Client: The target is a DUF4286 domain-containing protein from unclassified Bacteroidota, possibly just one domain of it.

Target sequence: MYIYNVTIKIDKSIEEEWLKWMNTEHIQEVIGTGLFHDYSFMELLEPQDEDGRTFVVQYYTNSLDKYNEYSTQHAMALRDKGIEKFGQQFVAFRTLLKKHI

Starting minibinder, 69 residues: MLKVEAYFMDDGNLYDISFEVDPGDYTYKSSYADIVKEGNDKYIVFEFYFEKDGDSKVKTKSINLADLQ

Modelled complex:
């Protein structure tokens, strides 16, 4: 199983709006591509961060081809929506993980 | 190698960067990023946390934003 892992640090000032947007729009748009069959959404509690909050969303697929389709055909448009809405109030980075156990 | 792709805005500029981190035989646990100022410089600093049999390892990647212009 492959995990598309996205780590996002947000400013505290946007946390309410960003969480609502993630839960009601963004995650559903990613799942709506049909390329991932499930997700997890969690907060990173360590290290301590006085400037913001860090969240992790993980999208699951059994197909590397489906991940590659998302990365080449969908990812930029979906990241652009976040940039347009929240500007410099977040940093996002992503990694691809393979689950062995 | 752990491939990392990051995007963020700073001072009206969009940054889209990629790099790799070598975990060796350690397993990825979590990661963190922050934009920090040091004097007149700004950096994006990533920390990657790995573990192996109760042992912990941190890999740090620091990039001066001036080097991305």
């Amino acid at each position: 199983m492959y995990i598309y892992n996205v780590t996002i640090k947000i400013d505290k000032s946007i946390e309410e709006e960003w969480l609502k947007w993630m839960n009601t729009e963004h995650i559903q748009e990613v799942i709506g591509t049909g390329l991932f069959h499930d997700y997890s959404f969690m907060e990173l509690l360590e290290p301590q961060d006085e400037d913001g909050r860090t969240f992790v969303v993980q999208y699951y697929t059994n197909s590397l081809d489906k991940y590659n389709e998302y990365s080449t055909q969908h990812a930029m448009a979906l990241r652009d929506k976040g940039i347009e809405k929240f500007g410099q109030q977040f940093v996002a980075f992503r990694t691809l993980l393979k689950k062995h156990i | 190698m752990l491939k990392v792709e990051a995007y963020f805005m700073d001072d009206g500029n969009l940054y889209d960067i990629s790099f790799e981190v070598d975990p060796g035989d350690y397993t990825y646990k979590s990661s963190y990023a922050d934009i920090v100022k040091e004097g007149n410089d700004k950096y994006i600093v990533f920390e990657f946390y790995f573990e192996k049999d109760g042992d912990s390892k941190v890999k740090t990647k620091s990039i001066n934003l001036a080097d991305l212009q």

Where does it sit?

Consultant: The binder's first strand pairs with the target strand around Ala92 and Arg94, with side chains reaching a neighbouring helix and loops. All structures and binding outcomes here are computed, not measured.

Client: Suppose the first trial introduces S30H and S31G into the binder. Ser30 grazes target Leu44, and Ser31 rests on target Phe93. What happens to binding?

Consultant: Predicted binding increases, making this the current lead. His30 settles against Leu44, while Gly31 only brushes Phe93 and its neighbours. Added contact or relieved crowding could explain it.

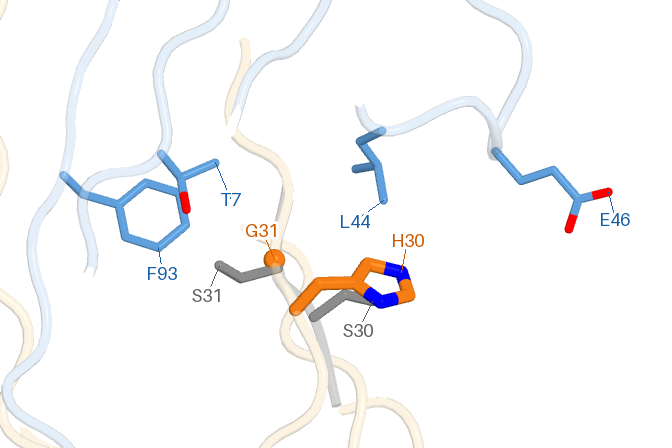
S31G and S30H near target Thr7, Leu44, Glu46 and Phe93, with old side chains gray, new ones orange and target residues blue. The close-ups each come from a single predicted structure, whose polar contacts are dashed; some don't hold up in repeat predictions, and the text doesn't count them.

Client: What would you expect from Y7W, P23A and H30S? Tyr7 lies against target Arg79, Ile83, Phe90 and Ala92, Pro23 makes no lasting contact, and His30 meets Leu44.

Consultant: Probably little change, so the current lead stays. Trp7 also reaches target Val6, Phe93 and Arg94, while Ser30 mostly lets go of Leu44. Either large aromatic seems to fit position 7, though gains and losses might cancel.

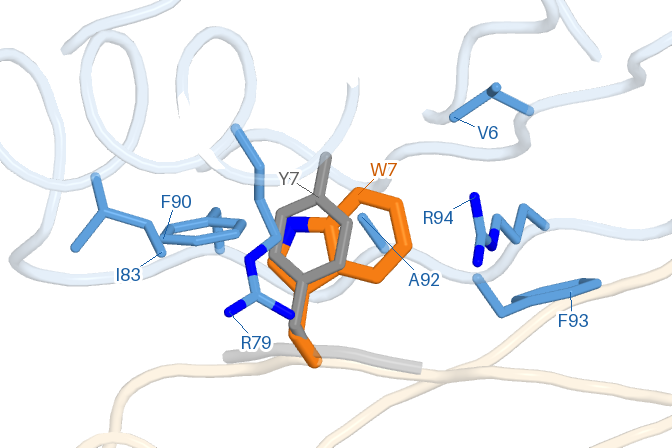
Y7W among target Arg79, Ile83, Phe90 and Phe93.

Client: Should I prioritize D34S, I44V and F46P? Asp34 forms a salt bridge with target Lys9, Ile44 touches target Val91, and Phe46 touches Phe93.

Consultant: No, predicted binding falls sharply. Ser34 hardly reaches Lys9, and both hydrophobic contacts vanish. Proline may also disrupt the binder's strand.

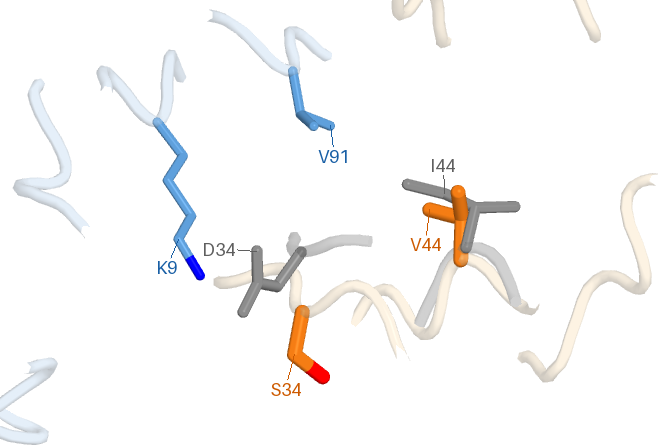
D34S and I44V beside target Lys9 and Val91.

Client: Do E5N, Y32V and D34N leave binding unchanged? Glu5 pairs with target Arg94, and Tyr32 hydrogen-bonds to target Lys9 and Asp49. Asp34 bridges to Lys9 but sits near target Asp49 and Asp51.

Consultant: No, predicted binding goes up, and this becomes the current lead. Asn5 and Asn34 hydrogen-bond to Arg94 and Lys9, while Val32 keeps only a contact with target Pro47. Asn34 plausibly escapes repulsion while still holding Lys9, but no mutation can be credited alone.

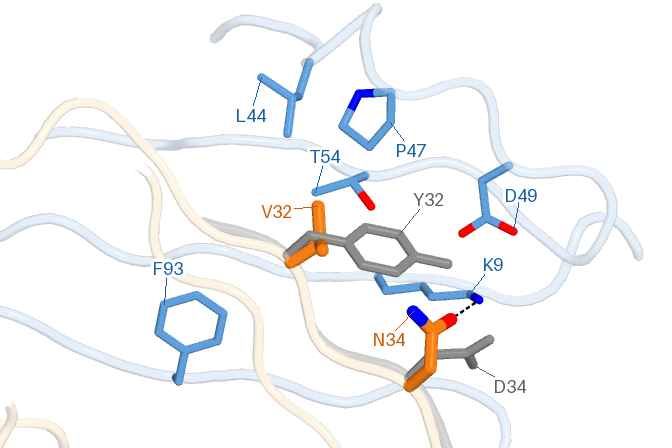
Y32V and D34N near target Lys9, Pro47 and Asp49.

Client: With D16Y and F46N, does the binder hold on differently? Asp16 forms a salt bridge with target Arg79, and Phe46 leans on Phe93.

Consultant: Yes, it is predicted to lose much of its hold, and no reliable arrangement emerges. Removing the charge pair, the aromatic contact or both could be responsible.

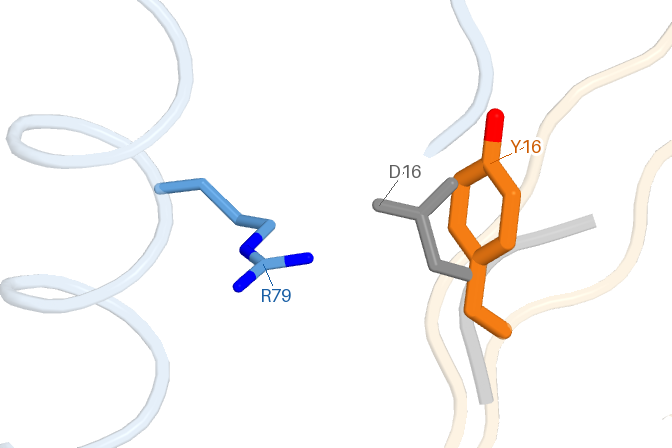
D16Y by target Arg79, with the variant overlaid on the earlier design's pose.

Client: Suppose we introduce K3L, F8L and D11H. Lys3 skims the target strand, Phe8 covers target Val91, and Asp11 has a backbone hydrogen bond to target Gln88.

Consultant: Predicted binding decreases steeply. Leu8 still meets Val91 and His11 still bonds to Gln88, but binder Asn5 loses its side-chain hold on Arg94. New bonds form nearby too, so the contacts don't explain so large a drop.

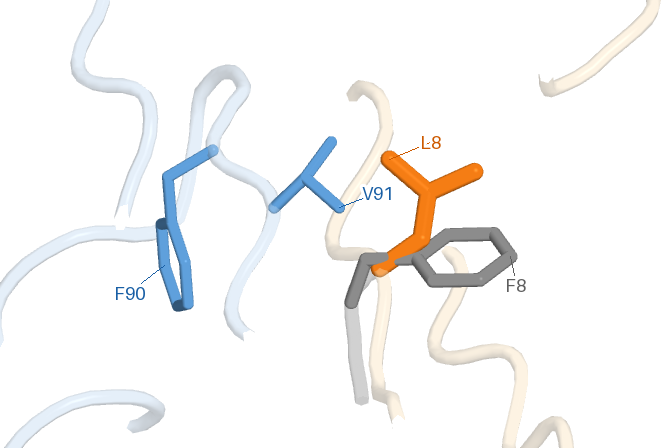
F8L beside target Phe90 and Val91.

Client: What might A6M, F8V and V32Y do? Ala6 touches target Phe93, Phe8 touches Val91, and Val32 touches Pro47.

Consultant: Probably weaken binding greatly. Tyr32 regains its hydrogen bonds and Met6 spreads along the target strand, but Val8 scarcely reaches Val91 and binder Tyr7 leaves Ile83. Extra bulk at position 6 may unsettle the paired strands.

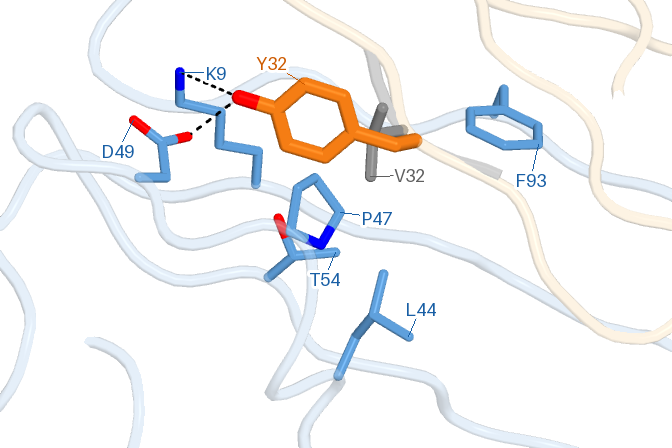
V32Y near target Lys9, Pro47 and Asp49.

Client: Should I prioritize M9N with Y49F? Met9 lies across target Ile83, Gly87 and Gln88, while Tyr49 grazes Pro47.

Consultant: No, modelled binding is far weaker. Asn9 gains a backbone bond to target Phe90 but abandons Ile83 and Gly87, and Phe49 makes no lasting contact. A short polar group probably covers this patch poorly.

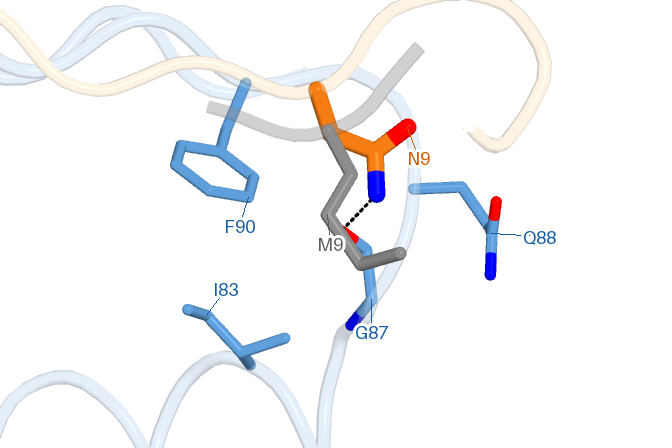
M9N among target Ile83, Gly87, Gln88 and Phe90.

Client: Do F8Y, M9A and F46Q leave binding unchanged? The original residues cover target Val91, Ile83 and Phe93, respectively.

Consultant: No, predicted binding goes far down, with no trustworthy placement. Stripping hydrophobic surface from positions 9 and 46 is a plausible cause.

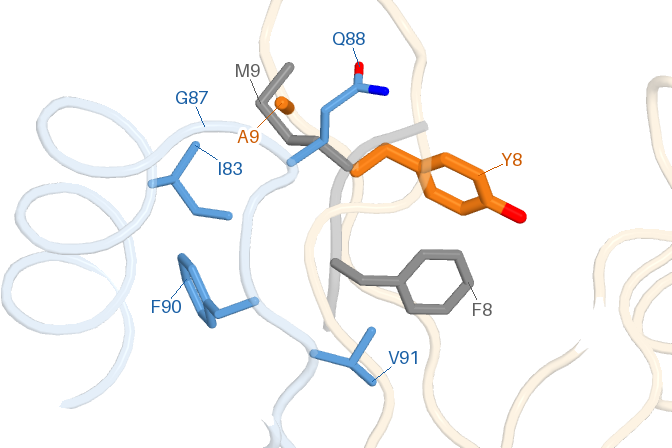
M9A and F8Y near target Ile83 and Val91, overlaid on the earlier design's pose.

Client: Do N5Q, Y7V and I44L alter the hold? Asn5 hydrogen-bonds to target Arg94, Tyr7 sits between the target's helix and strand, and Ile44 now just brushes Val91.

Consultant: Yes, the predicted hold is much looser. The backbone pairing survives, but Gln5 loses the side-chain bond, and Val7 rests against Arg79 alone. Valine probably leaves the groove underfilled.

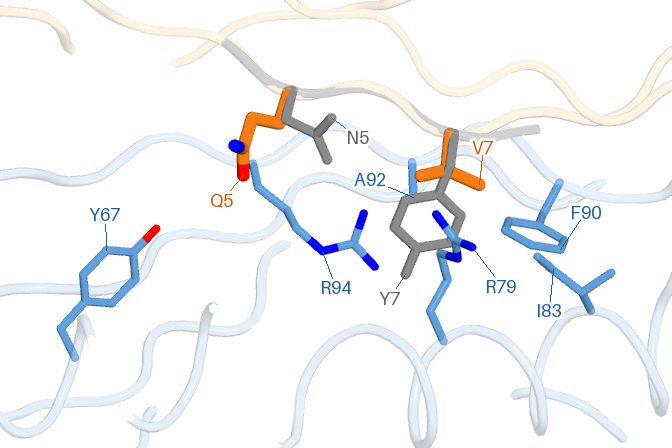
Y7V and N5Q near target Arg79, Ile83, Phe90 and Arg94.

Client: What happens with K3H and G31M? Lys3 lightly touches target Arg94, Thr95 and Leu96; Gly31 sits just off target Thr7, Leu44, Thr54 and Phe93.

Consultant: Predicted binding decreases drastically, and the complex cannot be placed with confidence. Methionine may be too large for the space at 31, though His3 could contribute.

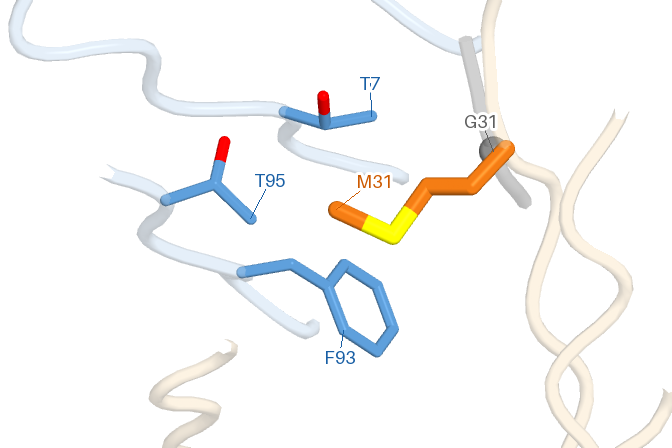
G31M beside target Thr7, Phe93 and Thr95.

Client: What do you expect of Y7K, D10Y and L14N? Tyr7 and Leu14 both contact target Ile83, and Asp10 grazes Gln88.

Consultant: Probably far weaker binding, again without a dependable structure. Polar replacements would uncover Ile83, and Lys7 would bring positive charge near target Arg79 and Arg94.

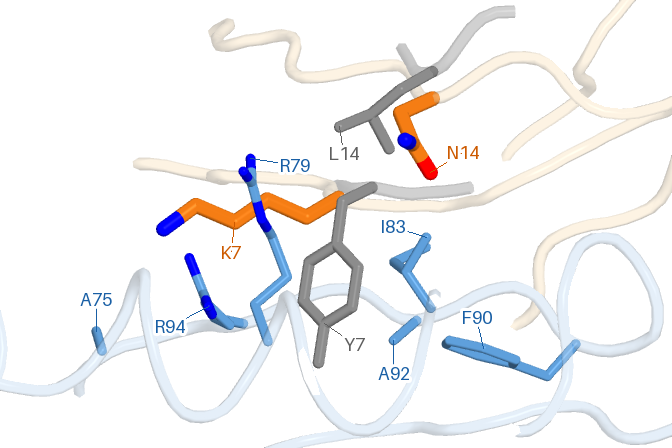
Y7K and L14N near target Arg79, Ile83 and Arg94, overlaid on the earlier design's pose.

Client: Is K3Q with Y28W worth prioritizing? Lys3 skims the target strand, and Tyr28 rests on target Leu97.

Consultant: No, predicted binding falls. Gln3 makes the same light contacts, and Trp28 additionally reaches target Phe93 and Thr95. The contacts don't account for the decline.

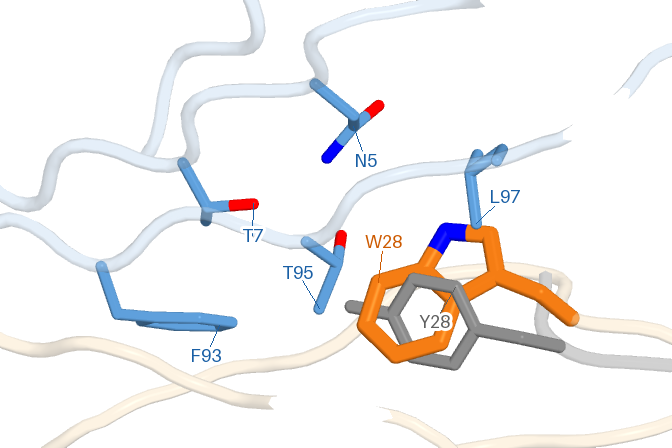
Y28W near target Phe93, Thr95 and Leu97.

Client: Is binding unchanged by Y7S and V32Y? Tyr7 fills the groove by target Ile83 and Phe90, and Val32 meets Pro47.

Consultant: No, predicted binding goes down. Ser7 hydrogen-bonds to Arg94 and Tyr32 to Lys9 and Asp49, which apparently cannot repay the lost ring. The drop is milder than with Val7 or Lys7, but the accompanying mutations differ.

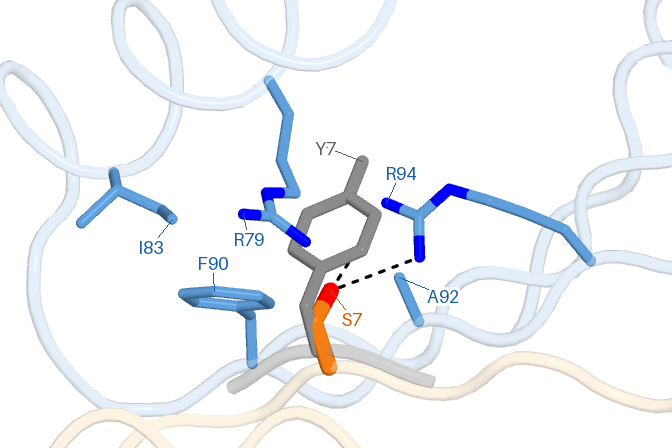
Y7S among target Arg79, Ile83, Phe90 and Arg94.

Client: Do D11T and A33M change the hold? Asp11 has its backbone bond to target Gln88, and Ala33 faces Phe93.

Consultant: Yes, it loosens in the model. Thr11 keeps the bond, while Met33 extends to target Thr7, Ile8, Val91 and Ala92. Those extra contacts may reflect crowding between the sheets.

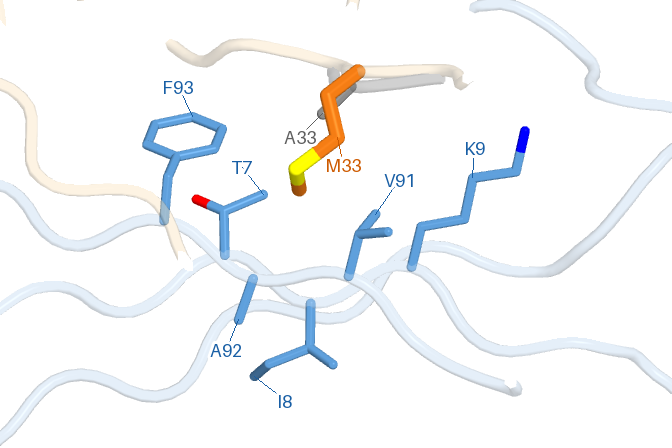
A33M near target Thr7, Ile8, Val91 and Phe93.

Client: Suppose we introduce F8M, L14V and I35V. Phe8 and Ile35 contact target Val91, and Leu14 contacts Ile83.

Consultant: Predicted binding decreases greatly. Met8 and Val14 keep their partners, but Val35 pulls back, and binder Asn5 loses its side-chain grip on Arg94. Smaller hydrophobic residues may fit less snugly.

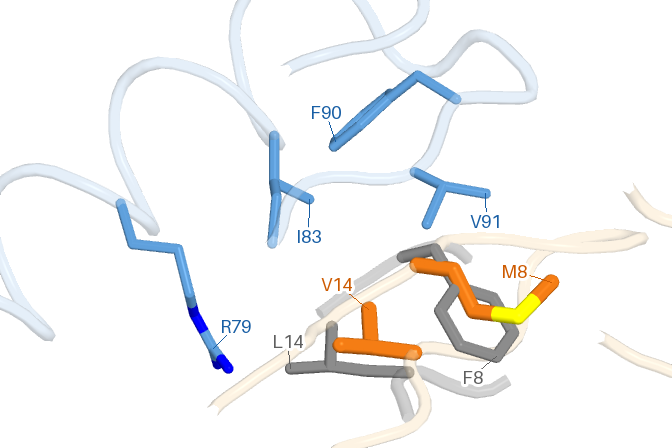
F8M and L14V near target Ile83 and Val91.

Client: What would A6K, L14I and Y49W do? Ala6 sits against target Phe93, Leu14 against Ile83, and Tyr49 just reaches Pro47.

Consultant: Probably weaken binding severely; no credible complex results. Burying a long, charged lysine beside Phe93 is a likely culprit, though it isn't tested alone.

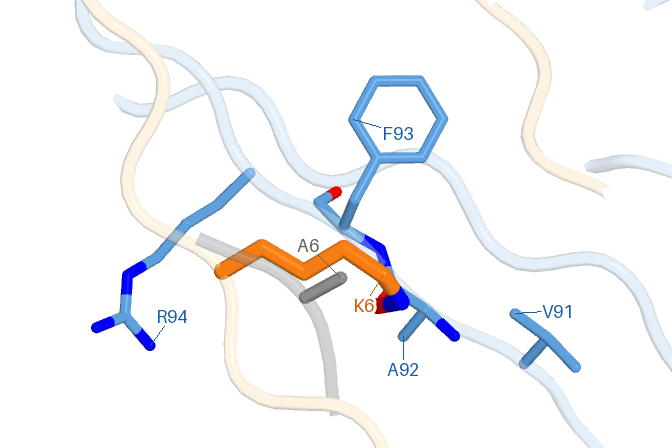
A6K beside target Val91, Ala92, Phe93 and Arg94.

Client: Which design comes out best?

Consultant: The one from the fourth trial, carrying E5N, S30H, S31G, Y32V and D34N. Its predicted binding is far better than the start's, with a confidently modelled interface.

Final sequence: MLKVNAYFMDDGNLYDISFEVDPGDYTYKHGVANIVKEGNDKYIVFEFYFEKDGDSKVKTKSINLADLQ

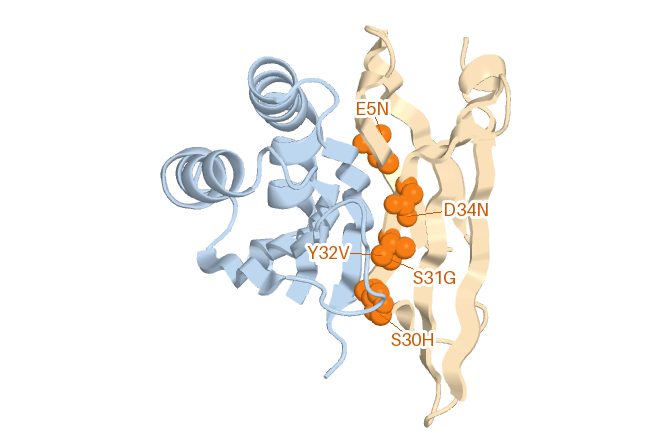
The final complex, with the target pale blue, the binder pale orange and side chains that differ from the start as orange spheres.

Client: So what does this target want?

Consultant: The predictions favor backbone pairing from binder positions 5 and 7 to target Arg94 and Ala92, with a large aromatic at 7 and Met9 and Leu14 covering target Ile83. They favor a hydrophobic face over target Val91 and Phe93, built from binder Phe8, Ile35, Phe46 and Phe48, with small residues at 6, 31 and 33. Around the edges, the best design uses Asn5 for target Arg94, Asp16 for target Arg79 and neutral Asn34 for target Lys9, while His30 and Val32 meet the target's loop.

They disfavor bulk at the small positions and shrinking or polarizing the hydrophobic ones, and extra contacts alone promise nothing. Since the mutations come in groups, each single-position preference remains an inference.